User: The target is an HMA domain-containing protein from Bacteroidota: MKLASFIAVLFFGLFTTSSTFAQTTAPSAIKYETIKVWGNCGMCKETIEGAAKKAGASTADWNEESKELKVSYPVKKTSSEKIQKKIAKSGYDTKDFIASDKAYNALHGCCKYDRKDAAVN

The starting nanobody, numbered sequentially like the target, is: QVQLVESGGGLVQAGDSLRLSCAASGRTFSTYSMGWFRQALGKEREFVAVIDWLDGSTYYTDSVKGRFTISRDNAKNTVYLQMNSLKPEDTAVYYCARTRRWVDEPPTDEAQYHYWGQGTQVTVSS

Predicted complex (target, then binder):
């Protein structure tokens, strides 16, 4: 007799879907930031930008007149803190970090910015 | 504007303990270092101790190591200097000061500090 064969084929394949939302990784975000970095001359520009890139910045552009470093960086690779620490190790005071007297005094004469002005900005 | 106000100075005897406080107000920055300097009569102002506000790293001048402890209370925006086993040579005006964070060498030169308190007198009699 007919009737035992129709019900078993299609009913349990769909109820197990979409219970798990696992985001395995977020895309690496690129952060753009402007950081005050004290310096005087074009020689400072090369050193400041090089230090930022060594710390993991993708781009770095320091403006001698405004004393502003424009950086972009992947947040999974580096941070504002790491970038600023690397720059300060080279002798250049930043927004959040002061360079050691040793590193500052090792700068070439044209690169020795006025550290009193750095204190208030 | 940042203002720093020291308190807790006074006259004590050699071997006594004293705790200085430095209350900060008007602060808008998220990261900095706080230090203590002292100036004895007729002498230059000298570094005593510094603390990084964020990670709590400390550094002391040699003459106070093991006797003085710098600490902070984030909720009160206050830095302390606990001074134990005081000596007559510790007699000075003590200044609280503030600068940025450091990377290699702690900031022991007063020229590196941007904000200063007015000072509190500590006198240690023998």

Model: All structures and binding effects here are computed estimates, not measurements.

User: The first round is R100Y/V103R in the binder's CDR3. Arg100 hydrogen-bonds to the target's backbone at Thr94 and Ala118, while Val103 rests against target Lys85, Ala88, Lys89 and Phe97. Is this variant a stronger binder?

Model: No, it is predicted to be far weaker, with no reliable placement on the target. Tyrosine may miss the backbone bonds, or arginine may repel the lysines; the pair cannot be separated.

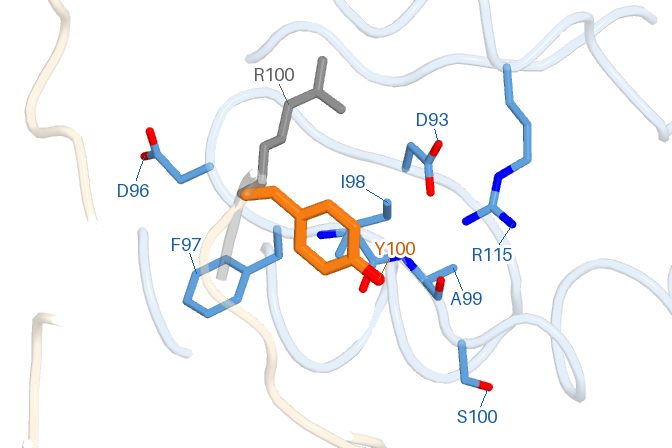
R100Y is overlaid on the starting pose near target Asp93, Asp96 and Phe97, with old side chains gray, new ones orange and target residues blue. In every panel, a dashed line is a polar contact in that particular model; only those that persist from model to model count as bonds in the text.

User: R101G/V103I also alters binder Arg101, which forms a salt bridge with target Glu81, packs against Phe97 and bonds backbone to backbone with Asp96 and Ile98. Does this loosen the hold?

Model: Yes, the predicted hold is greatly reduced, and the binding position becomes uncertain. Glycine may make the loop too flexible, though isoleucine could also contribute.

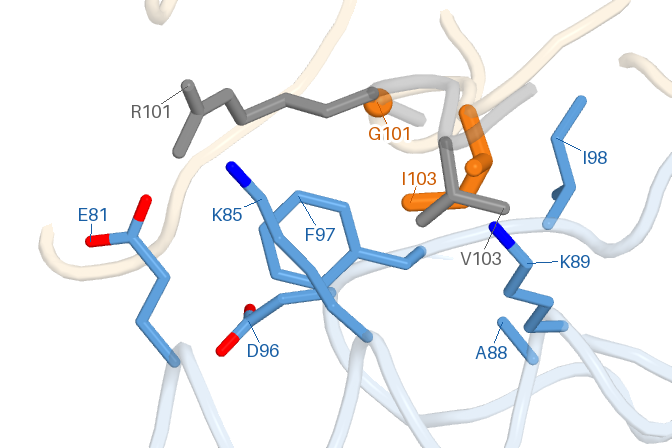
R101G/V103I appears with target Glu81, Lys85 and Phe97.

User: Binder Thr99 only grazes target Ile98. Would T99Y make a stronger or weaker candidate?

Model: Much weaker, the prediction suggests, with no dependable pose. So little contact cannot explain that; perhaps the ring distorts CDR3.

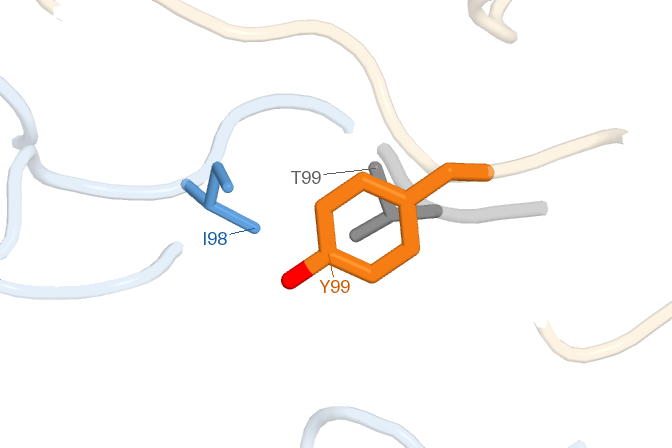
T99Y is shown beside target Ile98.

User: Binder Asp104 forms a salt bridge with target Lys89. Assess whether D104Q gains or loses affinity.

Model: It is expected to lose a great deal, and no convincing complex emerges. Glutamine is longer and neutral, and either difference could spoil the pairing.

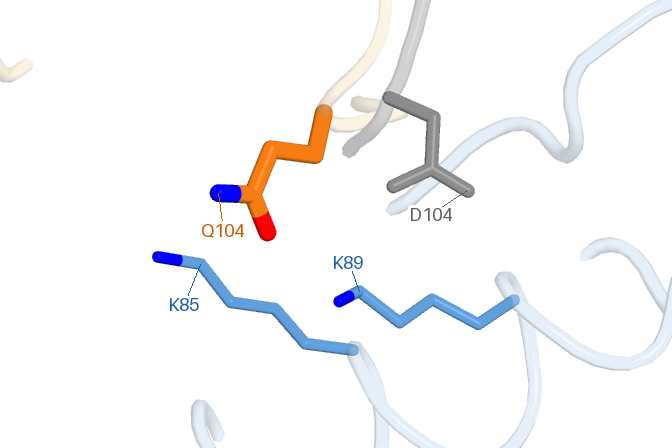
D104Q is overlaid on the starting pose near target Lys85 and Lys89.

User: Binder Glu105 lies against target Ser100. Does E105Y weaken binding?

Model: Yes, drastically in the prediction, which finds no settled arrangement. The ring may fit poorly, or the lost negative charge may matter near target Lys102.

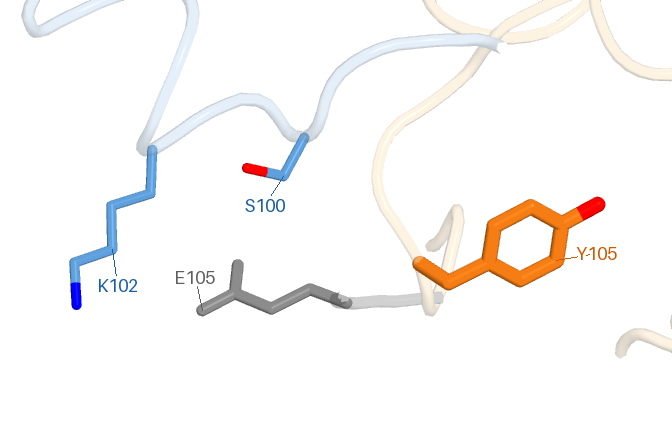
E105Y is overlaid on the starting pose near target Ser100 and Lys102.

User: V103S changes only the binder valine nestled against target Ala88, Phe97 and the two lysines. Is it stronger?

Model: No, it is predicted to be far weaker and cannot be placed reliably. Small, polar serine probably cannot replace valine's hydrophobic packing.

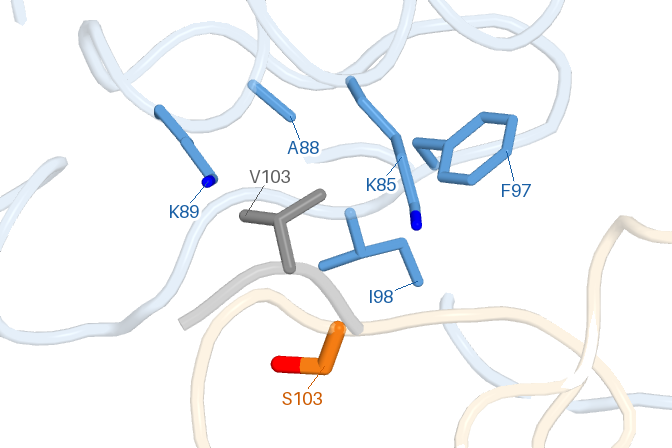
V103S appears among target Lys85, Ala88, Lys89 and Phe97.

User: Binder Asp109 sits near another negative charge, target Asp101. Does D109N reduce the hold?

Model: No, the predicted hold becomes firmer. Asn109 touches and hydrogen-bonds to that aspartate, apparently replacing repulsion with attraction at almost the same size. Binder Tyr115 also gains contact with target Val120. D109N joins the baseline.

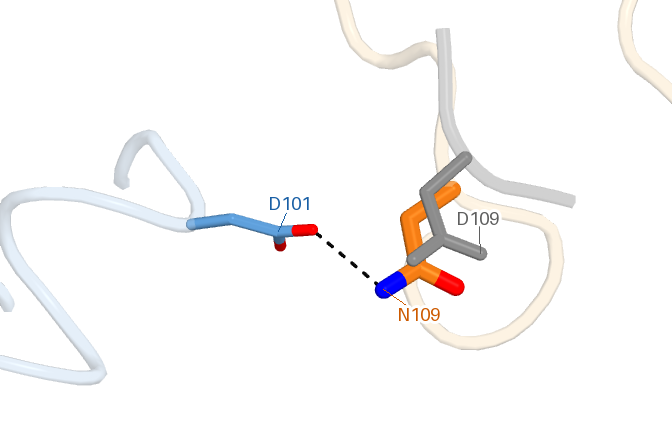
D109N is shown with target Asp101.

User: Binder Tyr115 packs against target Val120 and hydrogen-bonds to its backbone. Would Y115V be a stronger or weaker candidate?

Model: Neither; predicted binding seems equivalent. Val115 merely brushes target Asn121, suggesting that the tyrosine's contacts add little. The baseline keeps tyrosine.

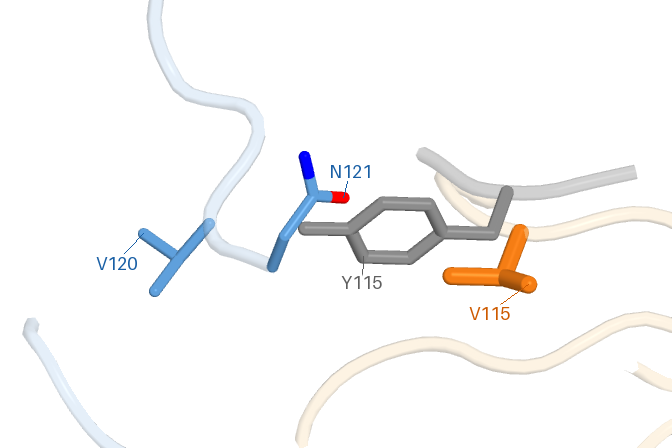
Y115V appears beside target Val120 and Asn121.

User: D104E lengthens the binder acid paired with target Lys89. Assess the likely change in affinity.

Model: A large loss is predicted, with no trustworthy pose. Charge alone is evidently insufficient: glutamate and glutamine are both longer than aspartate, so geometry probably matters.

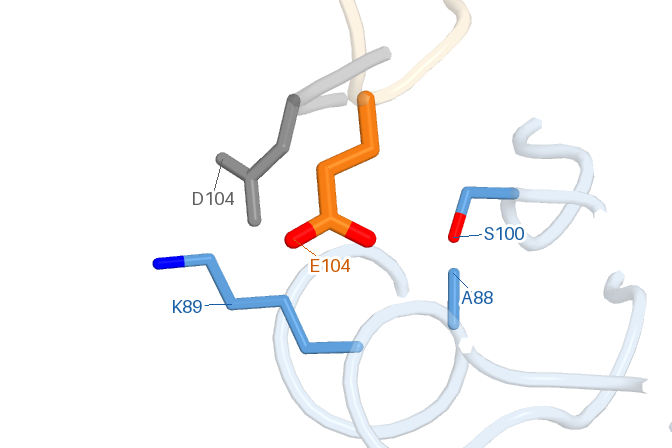
D104E is shown near target Ala88, Lys89 and Ser100.

User: Binder Gln112 touches target Ile98 and hydrogen-bonds to Asp101 and the Ala99 backbone. Does Q112Y weaken binding?

Model: Yes, it is predicted to be much weaker, and its placement is unresolved. A rigid ring may suit this spot less than a flexible polar chain.

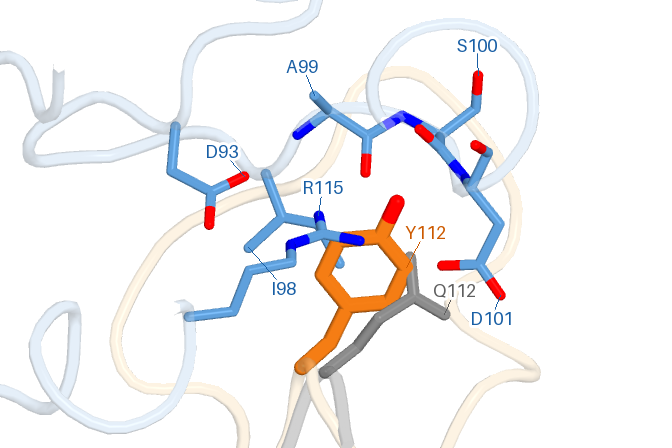
Q112Y is overlaid on the baseline pose near target Ile98, Ala99 and Asp101.

User: H114L/Y115S replaces binder His114, which contacts target Ala119, and the tyrosine against target Val120. Is this variant stronger?

Model: No, it is expected to bind about as well. Leu114 lies against target Ala118 and Ala119, while Ser115 has no lasting contact. This edge seems tolerant, and neither swap is kept.

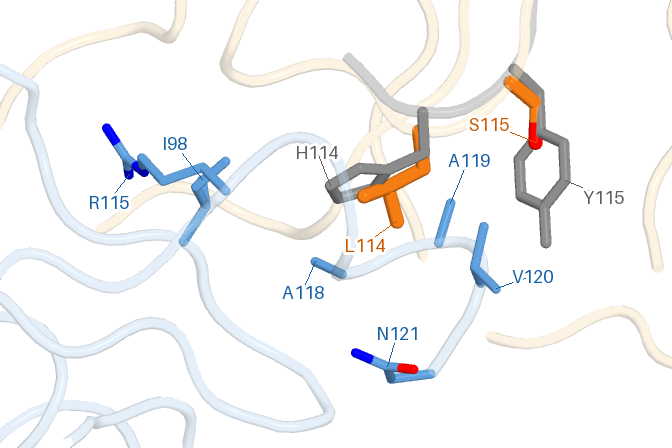
H114L/Y115S appears with target Ala118, Ala119 and Val120.

User: R101I replaces the binder arginine that pairs with target Glu81 and contacts Asp96, Phe97 and Ile98. Does it reduce the hold?

Model: No, the predicted hold is essentially unaffected. Ile101 loses the salt bridge but keeps the backbone bonds and Phe97 packing, so the charge appears dispensable. The baseline stands.

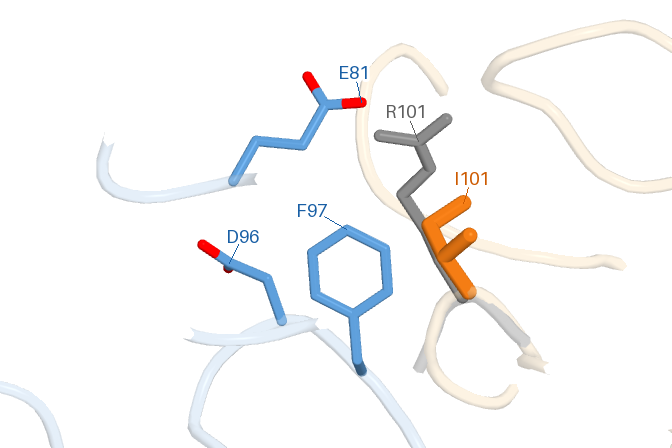
R101I is shown with target Glu81, Asp96 and Phe97.

User: Q112R/H114N replaces the binder glutamine touching target Ile98, Ala99 and Asp101, and the histidine on target Ala119. Stronger or weaker candidate?

Model: Much stronger, by the prediction, and both swaps enter the baseline. Arg112 packs against target Ile98 and Arg115, despite the latter's like charge, while Asn114 just skims Ala118. Binder Arg100 gains a salt bridge with target Asp93 but loses contact with Trp38 and a bond to the Lys95 backbone. The new bridge may help, but neither swap can be credited alone.

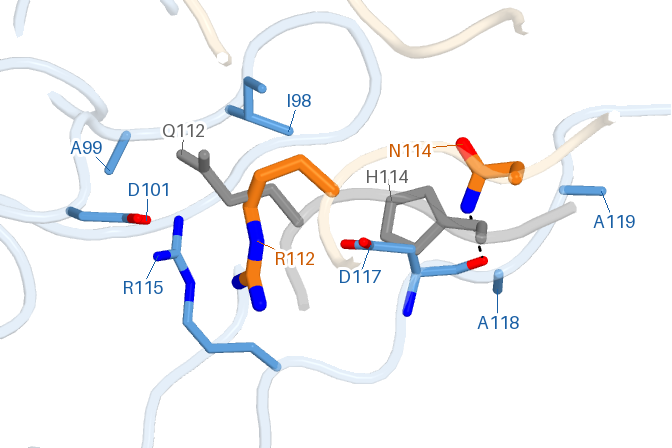
Q112R/H114N appears near target Ile98, Asp101, Arg115 and Ala118.

User: N109K/R112Y changes the binder asparagine bonded to target Asp101 and the arginine against target Ile98 and Arg115. Assess the effect on affinity.

Model: It is predicted to lose heavily. Lys109 forms a salt bridge with target Asp101, and Tyr112 hydrogen-bonds to it and touches Ile98, but binder Arg100 loses its packing on target Phe97. The favorable-looking new contacts do not explain the loss. Tyr112 is a suspect, given Q112Y.

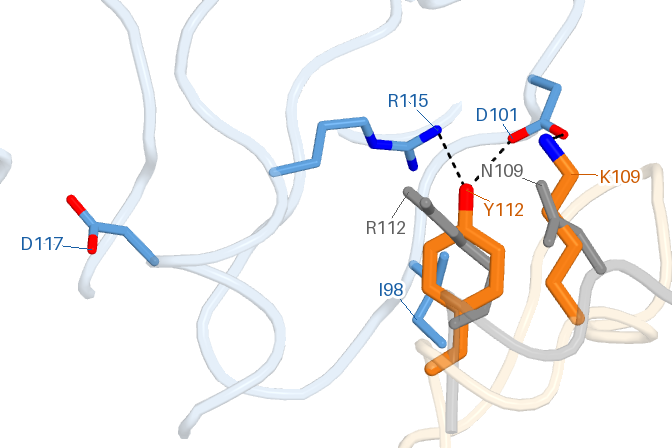
N109K/R112Y is shown with target Ile98, Asp101 and Arg115.

User: R101N/R112Y replaces two binder arginines, one by target Glu81 and Phe97, the other by target Ile98 and Arg115. Does it weaken binding?

Model: Yes, predicted binding is far weaker. Asn101 keeps the backbone bonds and Phe97 contact but loses the salt bridge. Tyr112 hydrogen-bonds to target Asp101 and Arg115, while binder Val103 leaves target Phe97. Every variant with Tyr112 has fared badly, though asparagine may share the blame here.

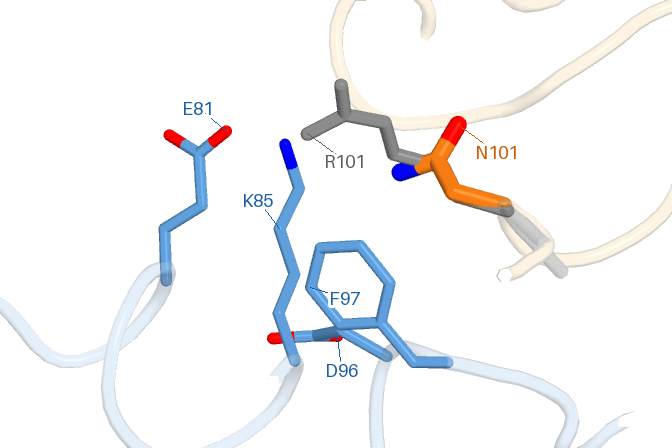
R101N appears with target Glu81, Lys85, Asp96 and Phe97.

User: Binder Tyr32, in CDR1, has no consistent target contact. Is Y32R stronger?

Model: No, it is predicted to be much weaker, without a credible pose. Direct contacts offer no explanation; the tyrosine may support the binding loops.

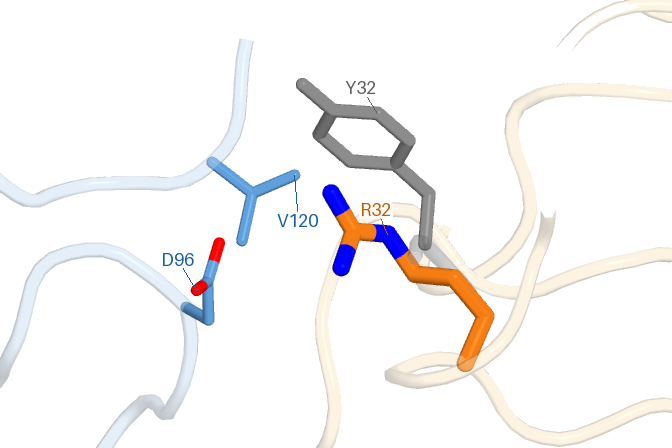
Y32R is shown near target Asp96 and Val120.

User: Binder Arg101 pairs with target Glu81 and packs against Phe97, but also lies near positively charged Lys85. Does R101F reduce the hold?

Model: No, the modelled hold becomes firmer, and R101F joins the baseline. Phe101 keeps the backbone bonds and packs against target Asp96 and Phe97. Binder Tyr32 now hydrogen-bonds to target Asp96, and binder Leu54 reaches target Glu81. Since isoleucine also removes the charge yet changes little, the ring's packing probably supplies the gain.

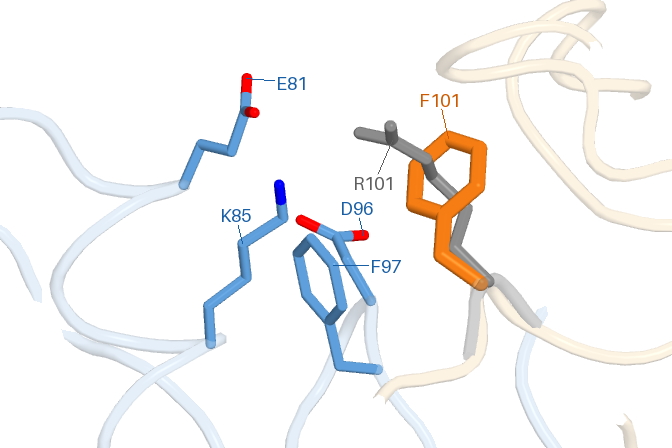
R101F appears among target Glu81, Lys85, Asp96 and Phe97.

User: V103I adds one carbon to the binder valine against target Lys85, Ala88, Lys89 and Phe97. Stronger or weaker candidate?

Model: Weaker, according to the prediction, so valine stays. Ile103 retains only the Lys85 and Ala88 contacts, and binder Arg100 and Tyr115 lose interactions with target Val120. Together with V103S, this suggests a site closely fitted to valine.

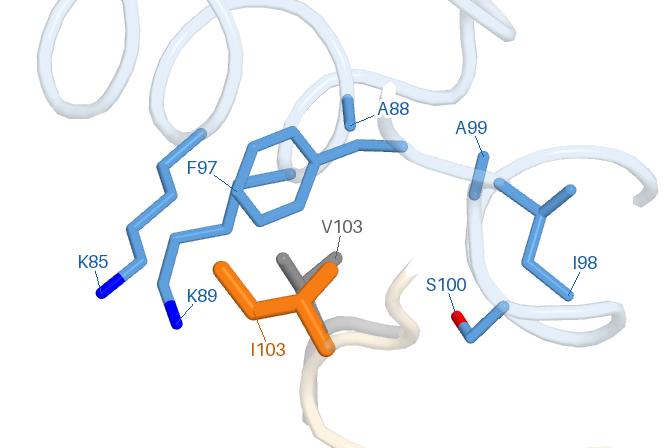
V103I is shown among target Lys85, Ala88, Lys89 and Phe97.

User: Which design comes out best, and what does this target want?

Model: The best carries R101F/D109N/Q112R/H114N, with a confidently modelled interface and far better predicted binding than the start: QVQLVESGGGLVQAGDSLRLSCAASGRTFSTYSMGWFRQALGKEREFVAVIDWLDGSTYYTDSVKGRFTISRDNAKNTVYLQMNSLKPEDTAVYYCARTRFWVDEPPTNEARYNYWGQGTQVTVSS

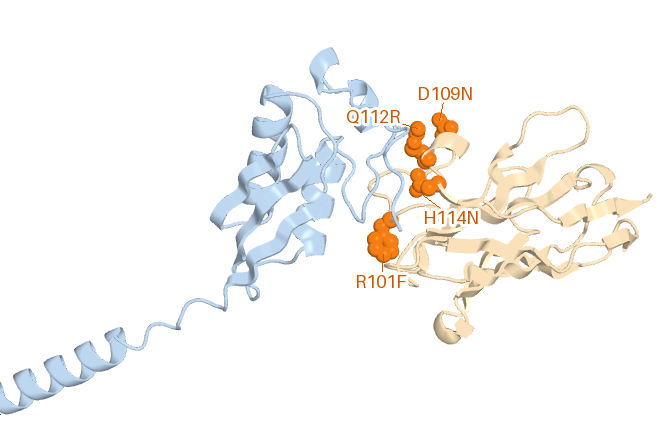
The final complex shows the target in pale blue, the binder in pale orange and the changed side chains as orange spheres.

The predictions favor a CDR3 laid along target Asp96, Phe97 and Ile98. Binder position 101 supplies backbone bonds there and does best with phenylalanine. Beside it, Arg100 pairs with target Asp93 and bonds to the target's backbone. Binder position 103 prefers compact, hydrophobic valine against target Ala88 and Phe97, and 104 prefers a short acid facing target Lys89.

Around target Asp101, the predictions favor neutral Asn109 and the Arg112/Asn114 combination, with Arg112 forming a salt bridge to that aspartate in the final model. Binder positions 114 and 115 appear comparatively forgiving.

They disfavor aspartate at binder position 109, tyrosine at 99, 105 or 112, arginine at 32, a longer side chain at 104, and either serine or isoleucine at 103.